Nanobody replacements at a site on glutamate racemase

A leucine on a strand of the target, glutamate racemase from Bacillota, offers both its backbone and its side chain to a binder. Nearby helices present alanines interspersed with charged residues.

Target sequence: MDYRPVGIFDSGMGGLTAVRVLRELLPGEDIAYLGDTARVPYGGRSVAELIEIARSDARFLRARAIKAMLVACGTVSSNCLDEVEKTAGVPVIGVVKPAAAEAAASTKNGRVGVLSTVATTRSGAFVRELKAIDPAIEPVASGSPLLVPLVEAGRSDPADPEVAAAVEECLRDVRAAGVDTLILGCTHFPLLSEAIAAYMGEGVTLIDSGAAGARALAALLEKNSLRSPRRSFGRTACYASGDPVEFARVAELFLRRDMSNTVFKTAVL

Starting nanobody: QLQLVESGGGLVQAGGSMRLSCAASRNIEYVIMGWHRQAPGKQRELVAKIFLSITEYADSVKGRFTISRDNTKNTVYLQMNSLKVEDTAVYYCAAEIGIRNRFYWGQGTQVTVSS

Computed backbone of the complex, before any changes:
């Protein structure tokens, strides 16, 4: 048992979906969350840049005396997880393996889509993991820079024509491939789930990579005897490297307005 | 694809006990598994769910039913004690996968509690 906080980081606000899910699963855990909003988006950066950014993020959370770390960012999970593990000094888990496992359990026709950033798509990490679980799976990947900026600006309404158009552009080929399962390979994308479901059809199961990561983090804590013994609600400290007022405003969307026991702070990276 | 096969249902007298099993065709370690039930003329309702060692129960069964899992067998169990006539229903094993309350269901097993 361990009272230390868990650390969670993402390129921006989307990793707060993982915070929300972890709070539901393990309400006694303290959480230190880093959203690197000053340097978002990550999805267009070189691997070399991502490694330096990921080290910076990991060092920040390590300085908060965390006991374990979730890399909620799909881009870092797919390109830089080894470097985060070397930096963190505690157990680390990313979102690729747990999201792929959930998708493999879901698919009936073996056609699994992956919607992610350009850098995540280029890494091939989701495709490799799906094939490693079941070689009969036919992954269909789409990498796009269009959706993260919309979500970070608080735009997610399926009736918004720009949201609908971006979703169609990102997913046209994936839908045409006849996938029955779609991995949302970025923690921002579940806020677009209504718009994505409207385009893909109700027959397509959407996999939330941040939620899958949060479940895997809970499992990691259990296996390592690191769960908090706290019987009251834990506290969440949300750090942003960019504007903390904007960060707090948008965070309500990701936390489903559950702002209790949550504080917002500035991170200097 | 994930397949769920329930077993262990049948007839039992009120006050008795029964254990249901649900065999999964794939690894369920990171999957929220549960038992739901549907009485005649009623909507399907959650009975219990489990994720790792974390359990949740409907108020109507708390203290009488226990959900458990054996990951080496990919199997989920529901131990039902102090059974009441009101517990009569078809019991379904469920896996929660994806967003928007997506459930993967077994075919169900009948539990009948006689007075």
């Amino acid at each position: 048992m361990d009272y230390r906080p868990v650390g969670i980081f993402d390129s921006g606000m989307g990793g707060l979906t993982a915070v929300r899910v972890l709070r539901e699963l393990l309400p006694g855990e303290d959480i230190a969350y880093l959203g690197d909003t000053a340097r978002v988006p990550y999805g267009g950066r070189s691997v070399a840049e991502l490694i330096e950014i990921a080290r910076s993020d990991a060092r920040f959370l390590r300085a908060r005396a965390i006991k374990a770390m979730l890399v909620a960012c799909g881009t870092v999970s797919s390109n830089c997880l080894d470097e985060v593990e070397k930096t963190a000094g505690v157990p680390v888990i990313g979102v690729v393996k747990p999201a792929a496992a959930e998708a493999a359990a879901s698919t009936k026709n073996g056609r699994v889509g992956v919607l992610s950033t350009v850098a995540t798509t280029r890494s091939g990490a989701f495709v490799r993991e799906l094939k490693a679980i079941d070689p009969a799976i036919e992954p269909v990947a789409s990498g796009s820079p269009l959706l993260v900026p919309l979500v970070e600006a608080g735009r997610s309404d399926p009736a918004d024509p720009e949201v609908a158009a971006a979703v169609e552009e990102c997913l046209r080929d994936v839908r045409a491939a006849g996938v029955d399962t779609l991995i949302l390979g970025c923690t921002h994308f579940p806020l677009l789930s209504e718009a994505i479901a409207a385009y893909m059809g109700e027959g397509v199961t959407l996999i939330d990579s941040g939620a899958a990561g949060a479940r895997a983090l809970a499992a990691l804590l259990e296996k390592n005897s690191l769960r908090s013994p706290r019987r009251s609600f834990g506290r969440t400290a949300c750090y942003a490297s960019g504007d903390p007022v904007e960060f707090a405003r948008v965070a309500e969307l990701f936390l489903r307005r559950d702002m209790s026991n949550t504080v917002f702070k500035t991170a200097v990276l | 694809q994930l397949q769920l096969v329930e077993s262990g249902g049948g007839l039992v007298q009120a006050g008795g006990s029964m254990r249901l099993s649900c065999a999964a065709s794939r690894n369920i370690e990171y999957v929220i598994m549960g038992w739901h039930r549907q009485a005649p003329g009623k909507q399907r309702e959650l009975v219990a769910k489990i994720f790792l060692s974390i359990t949740e129960y409907a108020d109507s069964v708390k203290g009488r039913f226990t959900i458990s899992r054996d990951n080496t067998k990919n199997t989920v169990y529901l131990q039902m004690n102090s059974l009441k006539v009101e517990d009569t229903a078809v019991y379904y094993c469920a896996a929660e996968i994806g967003i928007r309350n997506r459930f993967y269901w077994g075919q169900g097993t009948q539990v009948t509690v006689s007075s």

None of these binders has been made or assayed; all structures and outcomes are computed. Numbering runs sequentially along each chain and follows no antibody scheme. Each step makes a replacement in the parent sequence, meaning the best design so far.

1. True or false: would p.Ile99Thr boost the binder's affinity? Prediction: False; affinity goes down. In the binder's CDR3, Ile99 forms a backbone-to-backbone hydrogen bond with target Leu206 and rests against Leu206 and Asp208. Threonine is shorter and more polar, which may suit the leucine poorly, but the variant has no reliable pose to confirm this. Ile99 stays.

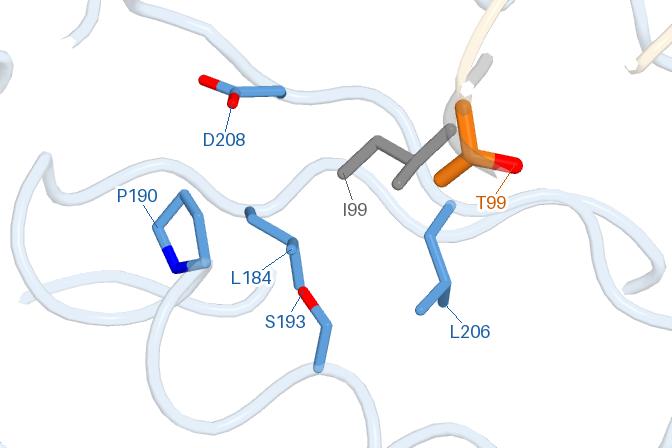
The p.Ile99Thr replacement, with the old side chain in gray, the new one in orange and target residues, including Leu206 and Asp208, in blue. In every panel, a dashed line is a polar contact in that particular model; the discussion ignores those that don't recur across predictions.

2. What is the impact of p.Gly98Met on binding strength? Prediction: Binding strength decreases sharply. The backbone of Gly98, in CDR3, hydrogen-bonds to target Glu102, whereas the methionine variant cannot be placed with confidence. Glycine fits tight spaces and unusual backbone angles, and the loop may depend on either property. Gly98 is retained.

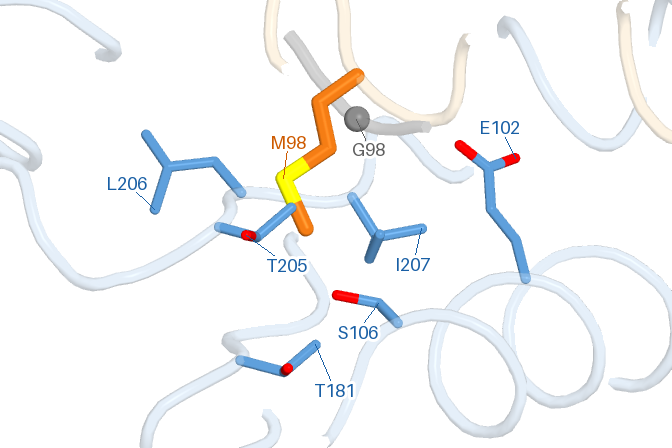
The p.Gly98Met variant laid onto the earlier design's pose, near target Glu102, Ser106, Thr205 and Ile207.

3. Does p.Phe51Leu tighten or loosen the modelled complex? Prediction: It loosens the complex. Phe51, in CDR2, lies against target Leu25, Arg215 and Ala218. Leucine keeps the contacts with Leu25 and Arg215 but misses Ala218. Both side chains are hydrophobic, so the ring's reach or flat face probably makes the difference. The parent sequence stands.

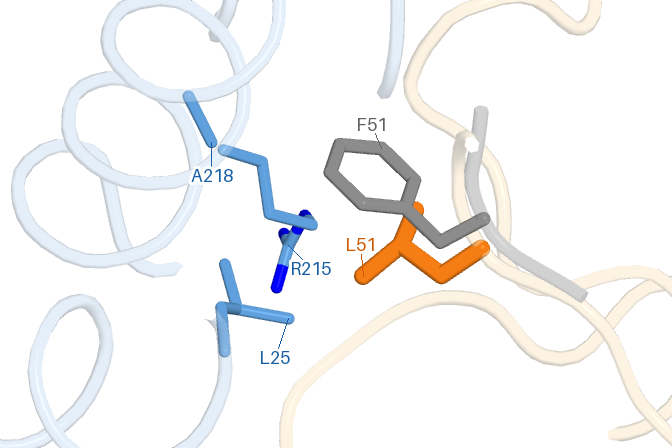
The p.Phe51Leu replacement beside target Leu25, Arg215 and Ala218.

4. In brief, what is the expected effect of p.Phe51Trp? Prediction: It is expected to diminish binding greatly. Where the binder's phenylalanine meets target Leu25, Arg215 and Ala218, tryptophan yields no dependable pose. It is also aromatic, but its larger ring system may not fit against these helical residues. The replacement is dropped.

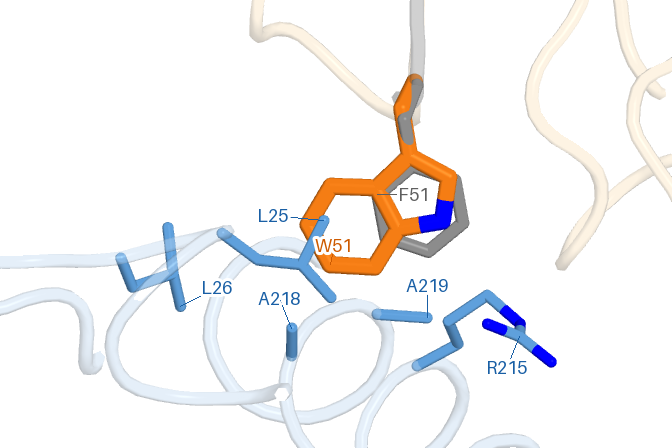
The p.Phe51Trp replacement among target Leu25, Leu26, Arg215, Ala218 and Ala219.

5. Suppose p.Tyr104Thr is swapped in. Is that an upgrade for binding? Prediction: No, a downgrade. Tyr104, in CDR3, hydrogen-bonds to target Ser106 and Thr205 and leans on Ser106 and Lys108. With threonine, the binder's placement becomes uncertain. A hydroxyl on a short side chain apparently cannot stand in for a broad aromatic residue. The parent sequence is unchanged.

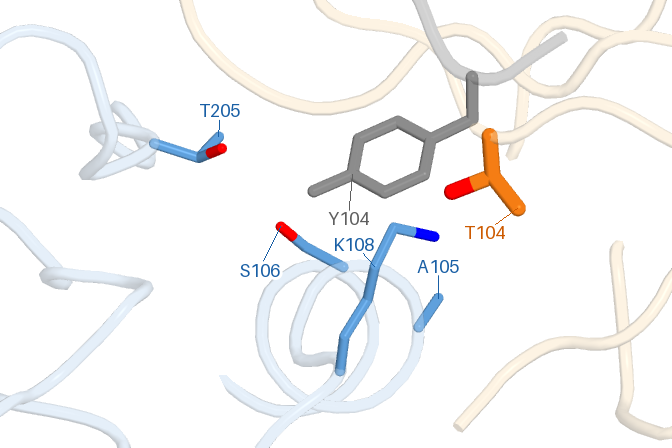
The p.Tyr104Thr replacement near target Ala105, Ser106, Lys108 and Thr205.

6. For binding, is p.Phe51Glu an improvement or a regression from the parent sequence? Prediction: A regression. Glutamate could in principle pair with target Arg215, but no trustworthy pose emerges. The binder's phenylalanine also covers target Leu25 and Ala218, and a charge is probably a poor match for that nonpolar surface. Phe51 remains.

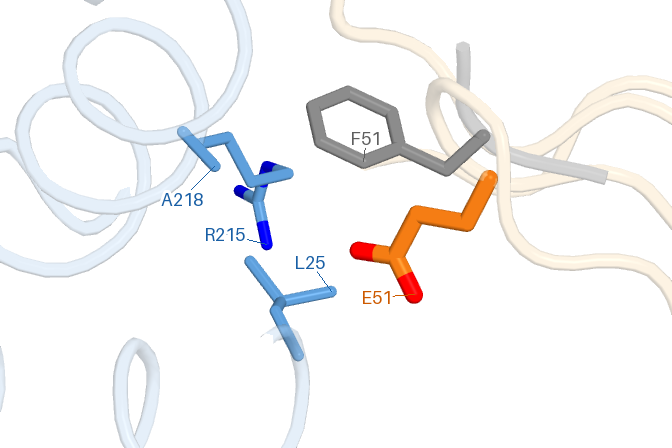
The p.Phe51Glu replacement with target Leu25, Arg215 and Ala218.

7. True or false: would p.Ile99Val raise affinity for the target? Prediction: False; affinity falls steeply. Valine is only one carbon smaller than the binder's isoleucine, yet the arrangement at target Leu206 and Asp208 gives way to an uncertain pose. Exact shape seems to matter beyond hydrophobicity. The contacts do not explain why valine fares worse than threonine. Ile99 is kept.

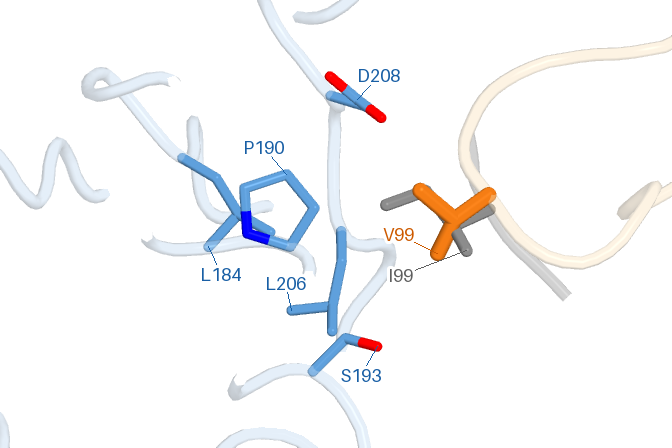
The p.Ile99Val replacement near target Leu184, Pro190, Ser193, Leu206 and Asp208.

8. How does p.Leu52Phe affect binding strength? Prediction: Binding strength decreases. Leu52, in CDR2, sits on target Ala218 and Ala219. Phenylalanine keeps Ala219 but trades Ala218 for Lys223, farther along the helix. The shift suggests that a bulky ring is hard to accommodate over the alanines. It is not carried forward.

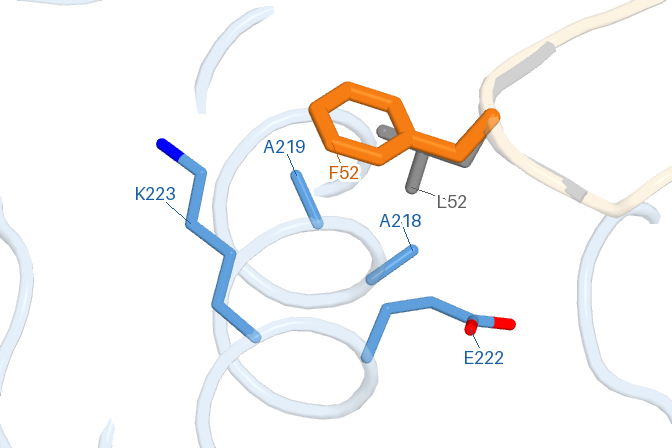
The p.Leu52Phe replacement beside target Ala218, Ala219, Glu222 and Lys223.

9. In the model, does p.Leu52Ser tighten or loosen the complex? Prediction: It tightens the complex. Serine touches target Ala219 and gives up leucine's contact with Ala218. Elsewhere, binder Tyr30 exchanges target Ala219 for Pro98, and binder Ser53 settles against target Glu222. Binder Phe51 loses target Leu25, and binder Leu2 loses its backbone hydrogen bond to target Ala105. A small residue here may let the whole binder sit more favorably despite those losses. Ser52 enters the parent sequence.

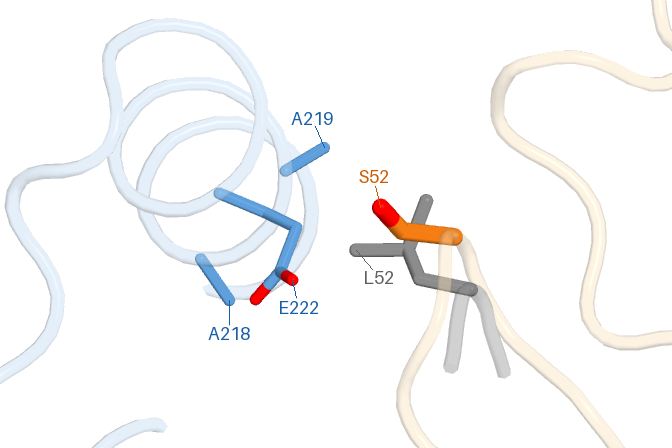
The p.Leu52Ser replacement beside target Ala218, Ala219 and Glu222.

10. Briefly, what effect should p.Val31Ile have? Prediction: It is expected to enhance binding. Val31, in CDR1, only grazes target Ala105, while isoleucine rests against both Ala105 and Glu102. The added carbon plausibly fills a gap over the helix, where alanine's methyl group and glutamate's hydrocarbon stem offer nonpolar surface. Ile31 is carried forward with Ser52.

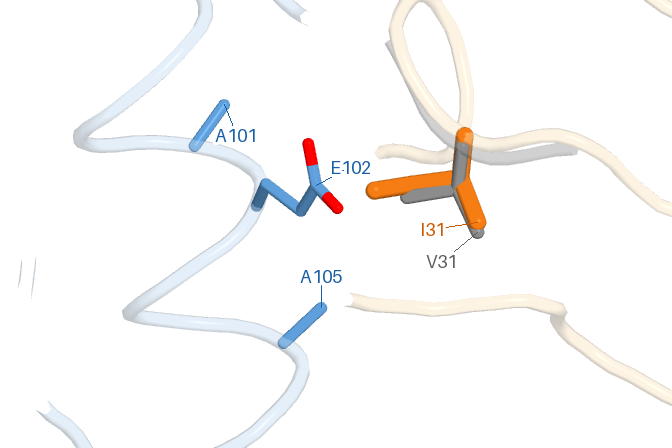
The p.Val31Ile replacement near target Ala101, Glu102 and Ala105.

11. Suppose the binder carries p.Ile54Thr. Would that be an upgrade for binding? Prediction: No, more of a wash. Ile54, in CDR2, contacts target Leu25 and Leu26; threonine merely brushes them and Arg227. Binder Ile31 loses target Glu102 and Ala105, and binder Ser52 loses target Ala219. In return, binder Arg26 meets target Ala105, while binder Tyr30 gains target Ala219 and a backbone hydrogen bond to Arg215. These shifts may cancel out. The parent sequence keeps Ile54.

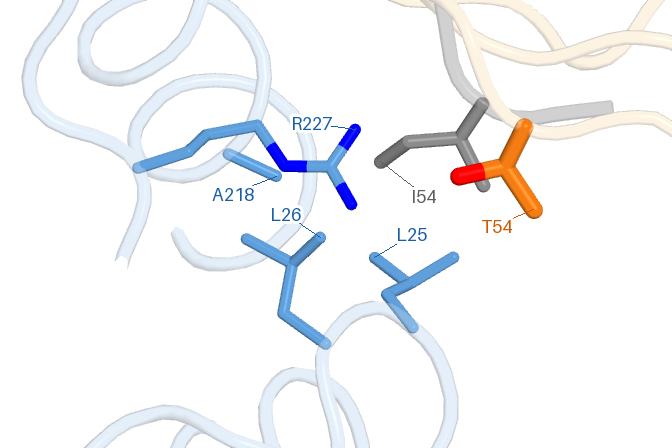
The p.Ile54Thr replacement with target Leu25, Leu26, Ala218 and Arg227.

12. Is p.Tyr104Phe an improvement or a regression in binding? Prediction: An improvement. Without the hydroxyl, the binder's ring still lies on target Ser106 but loses the hydrogen bonds to Ser106 and Thr205 and the contact with Lys108. Binder framework residues Gln1 and Leu2 gain backbone-to-backbone hydrogen bonds with target Thr107 and Ala105, respectively, while binder Gly98 loses its bond to target Glu102. Taken with the threonine result, this suggests that the ring is the useful part, and that removing the hydroxyl may let the binder's N-terminus settle closer. Phe104 joins the parent sequence.

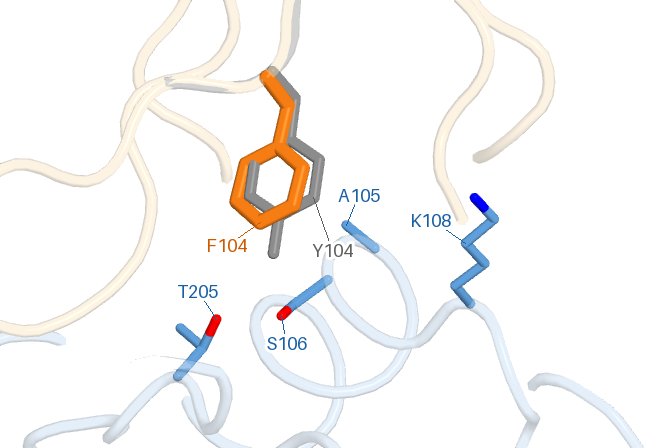
The p.Tyr104Phe replacement near target Ala105, Ser106, Lys108 and Thr205.

13. True or false: would p.Ile32Val boost affinity? Prediction: False; affinity stays about level. Ile32, in CDR1, leans on target Arg215, which the shorter valine scarcely reaches. That contact therefore seems to contribute little. With nothing gained, Ile32 stays.

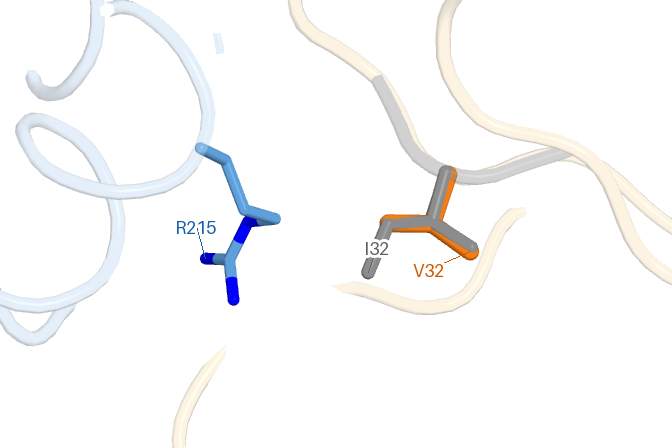
The p.Ile32Val replacement next to target Arg215.

14. What does p.Arg26Asn do to binding strength? Prediction: Binding strength decreases. Arg26, in CDR1, forms a salt bridge with target Asp134 and lies along Ala104. Short, neutral asparagine loses the bridge and only skims target Ala104 and Ala105. Binder Tyr30 also loses target Ala101, and binder Ile31 loses target Glu102 and Ala105, so arginine may anchor the loop against this helix. Arg26 is retained.

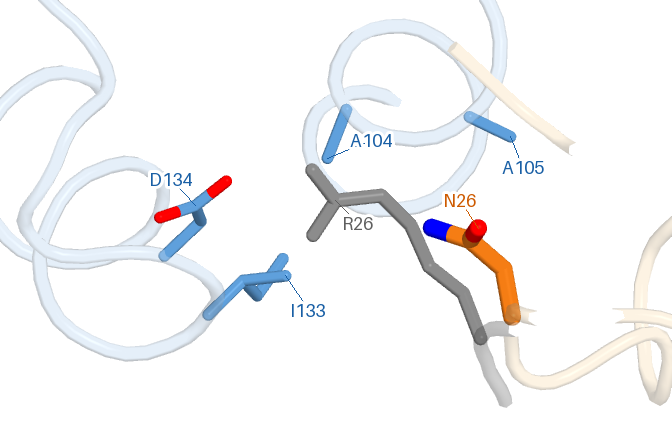
The p.Arg26Asn replacement among target Ala104, Ala105, Ile133 and Asp134.

15. Does p.Ile99His tighten or loosen the computed complex? Prediction: It loosens the complex. Histidine preserves both the backbone hydrogen bond and the packing with target Leu206, but exchanges Asp208 for Ser193. Binder Ile31 also slips off target Ala105. The backbone bond alone appears insufficient, and a flat, polar ring probably fits less well than isoleucine. The parent sequence stands.

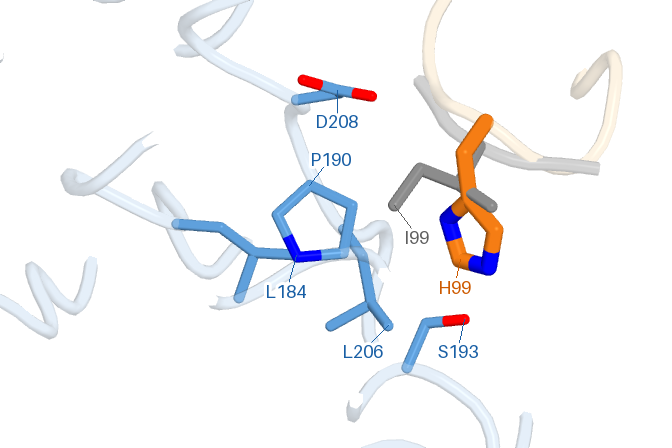
The p.Ile99His replacement near target Ser193, Leu206 and Asp208.

16. In short, what is the expected effect of p.Ile31Val? Prediction: It is expected to diminish binding. Restoring the binder's original valine reduces the packing against target Glu102 and Ala105 to a faint touch on Ala105. Isoleucine's extra reach thus seems to matter with Phe104 present as well. Ile31 remains.

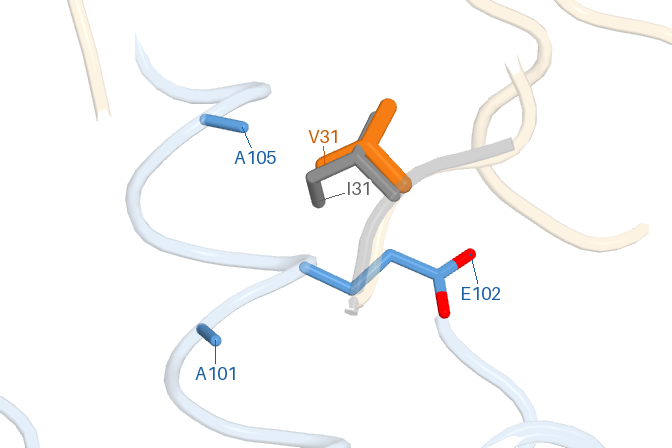
The p.Ile31Val replacement near target Ala101, Glu102 and Ala105.

The best design overall is p.Val31Ile + p.Leu52Ser + p.Tyr104Phe. It is predicted to bind far better than the starting nanobody, and its interface is modelled with confidence.

Final sequence: QLQLVESGGGLVQAGGSMRLSCAASRNIEYIIMGWHRQAPGKQRELVAKIFSSITEYADSVKGRFTISRDNTKNTVYLQMNSLKVEDTAVYYCAAEIGIRNRFFWGQGTQVTVSS

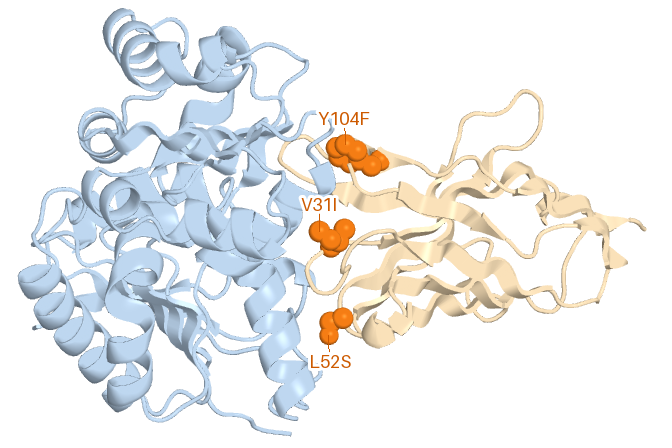
The whole final complex, with the target in pale blue, the binder in pale orange and the side chains that differ from the start as orange spheres.

What does this target want from a binder? In CDR3, the predictions favor isoleucine at position 99, with its backbone bonded to target Leu206, along with glycine at 98 and phenylalanine at 104 over target Ser106. In CDR1, they favor arginine at 26 to pair with target Asp134, and isoleucine at 31 to reach target Glu102 and Ala105. In CDR2, they favor phenylalanine at 51 against target Arg215 and a small serine at 52 beside target Ala219.

Binder positions 32 and 54 are more forgiving, accepting valine and threonine, respectively, with little predicted change. Binder Gln1, Leu2, Tyr30, Ser53, Ile97 and Arg102 also line the interface, but no step tests their preferences. The predictions argue against methionine at binder position 98; valine, threonine or histidine at 99; tryptophan, leucine or glutamate at 51; a bulky ring at 52; and shortening to asparagine at 26, valine at 31 or threonine at 104.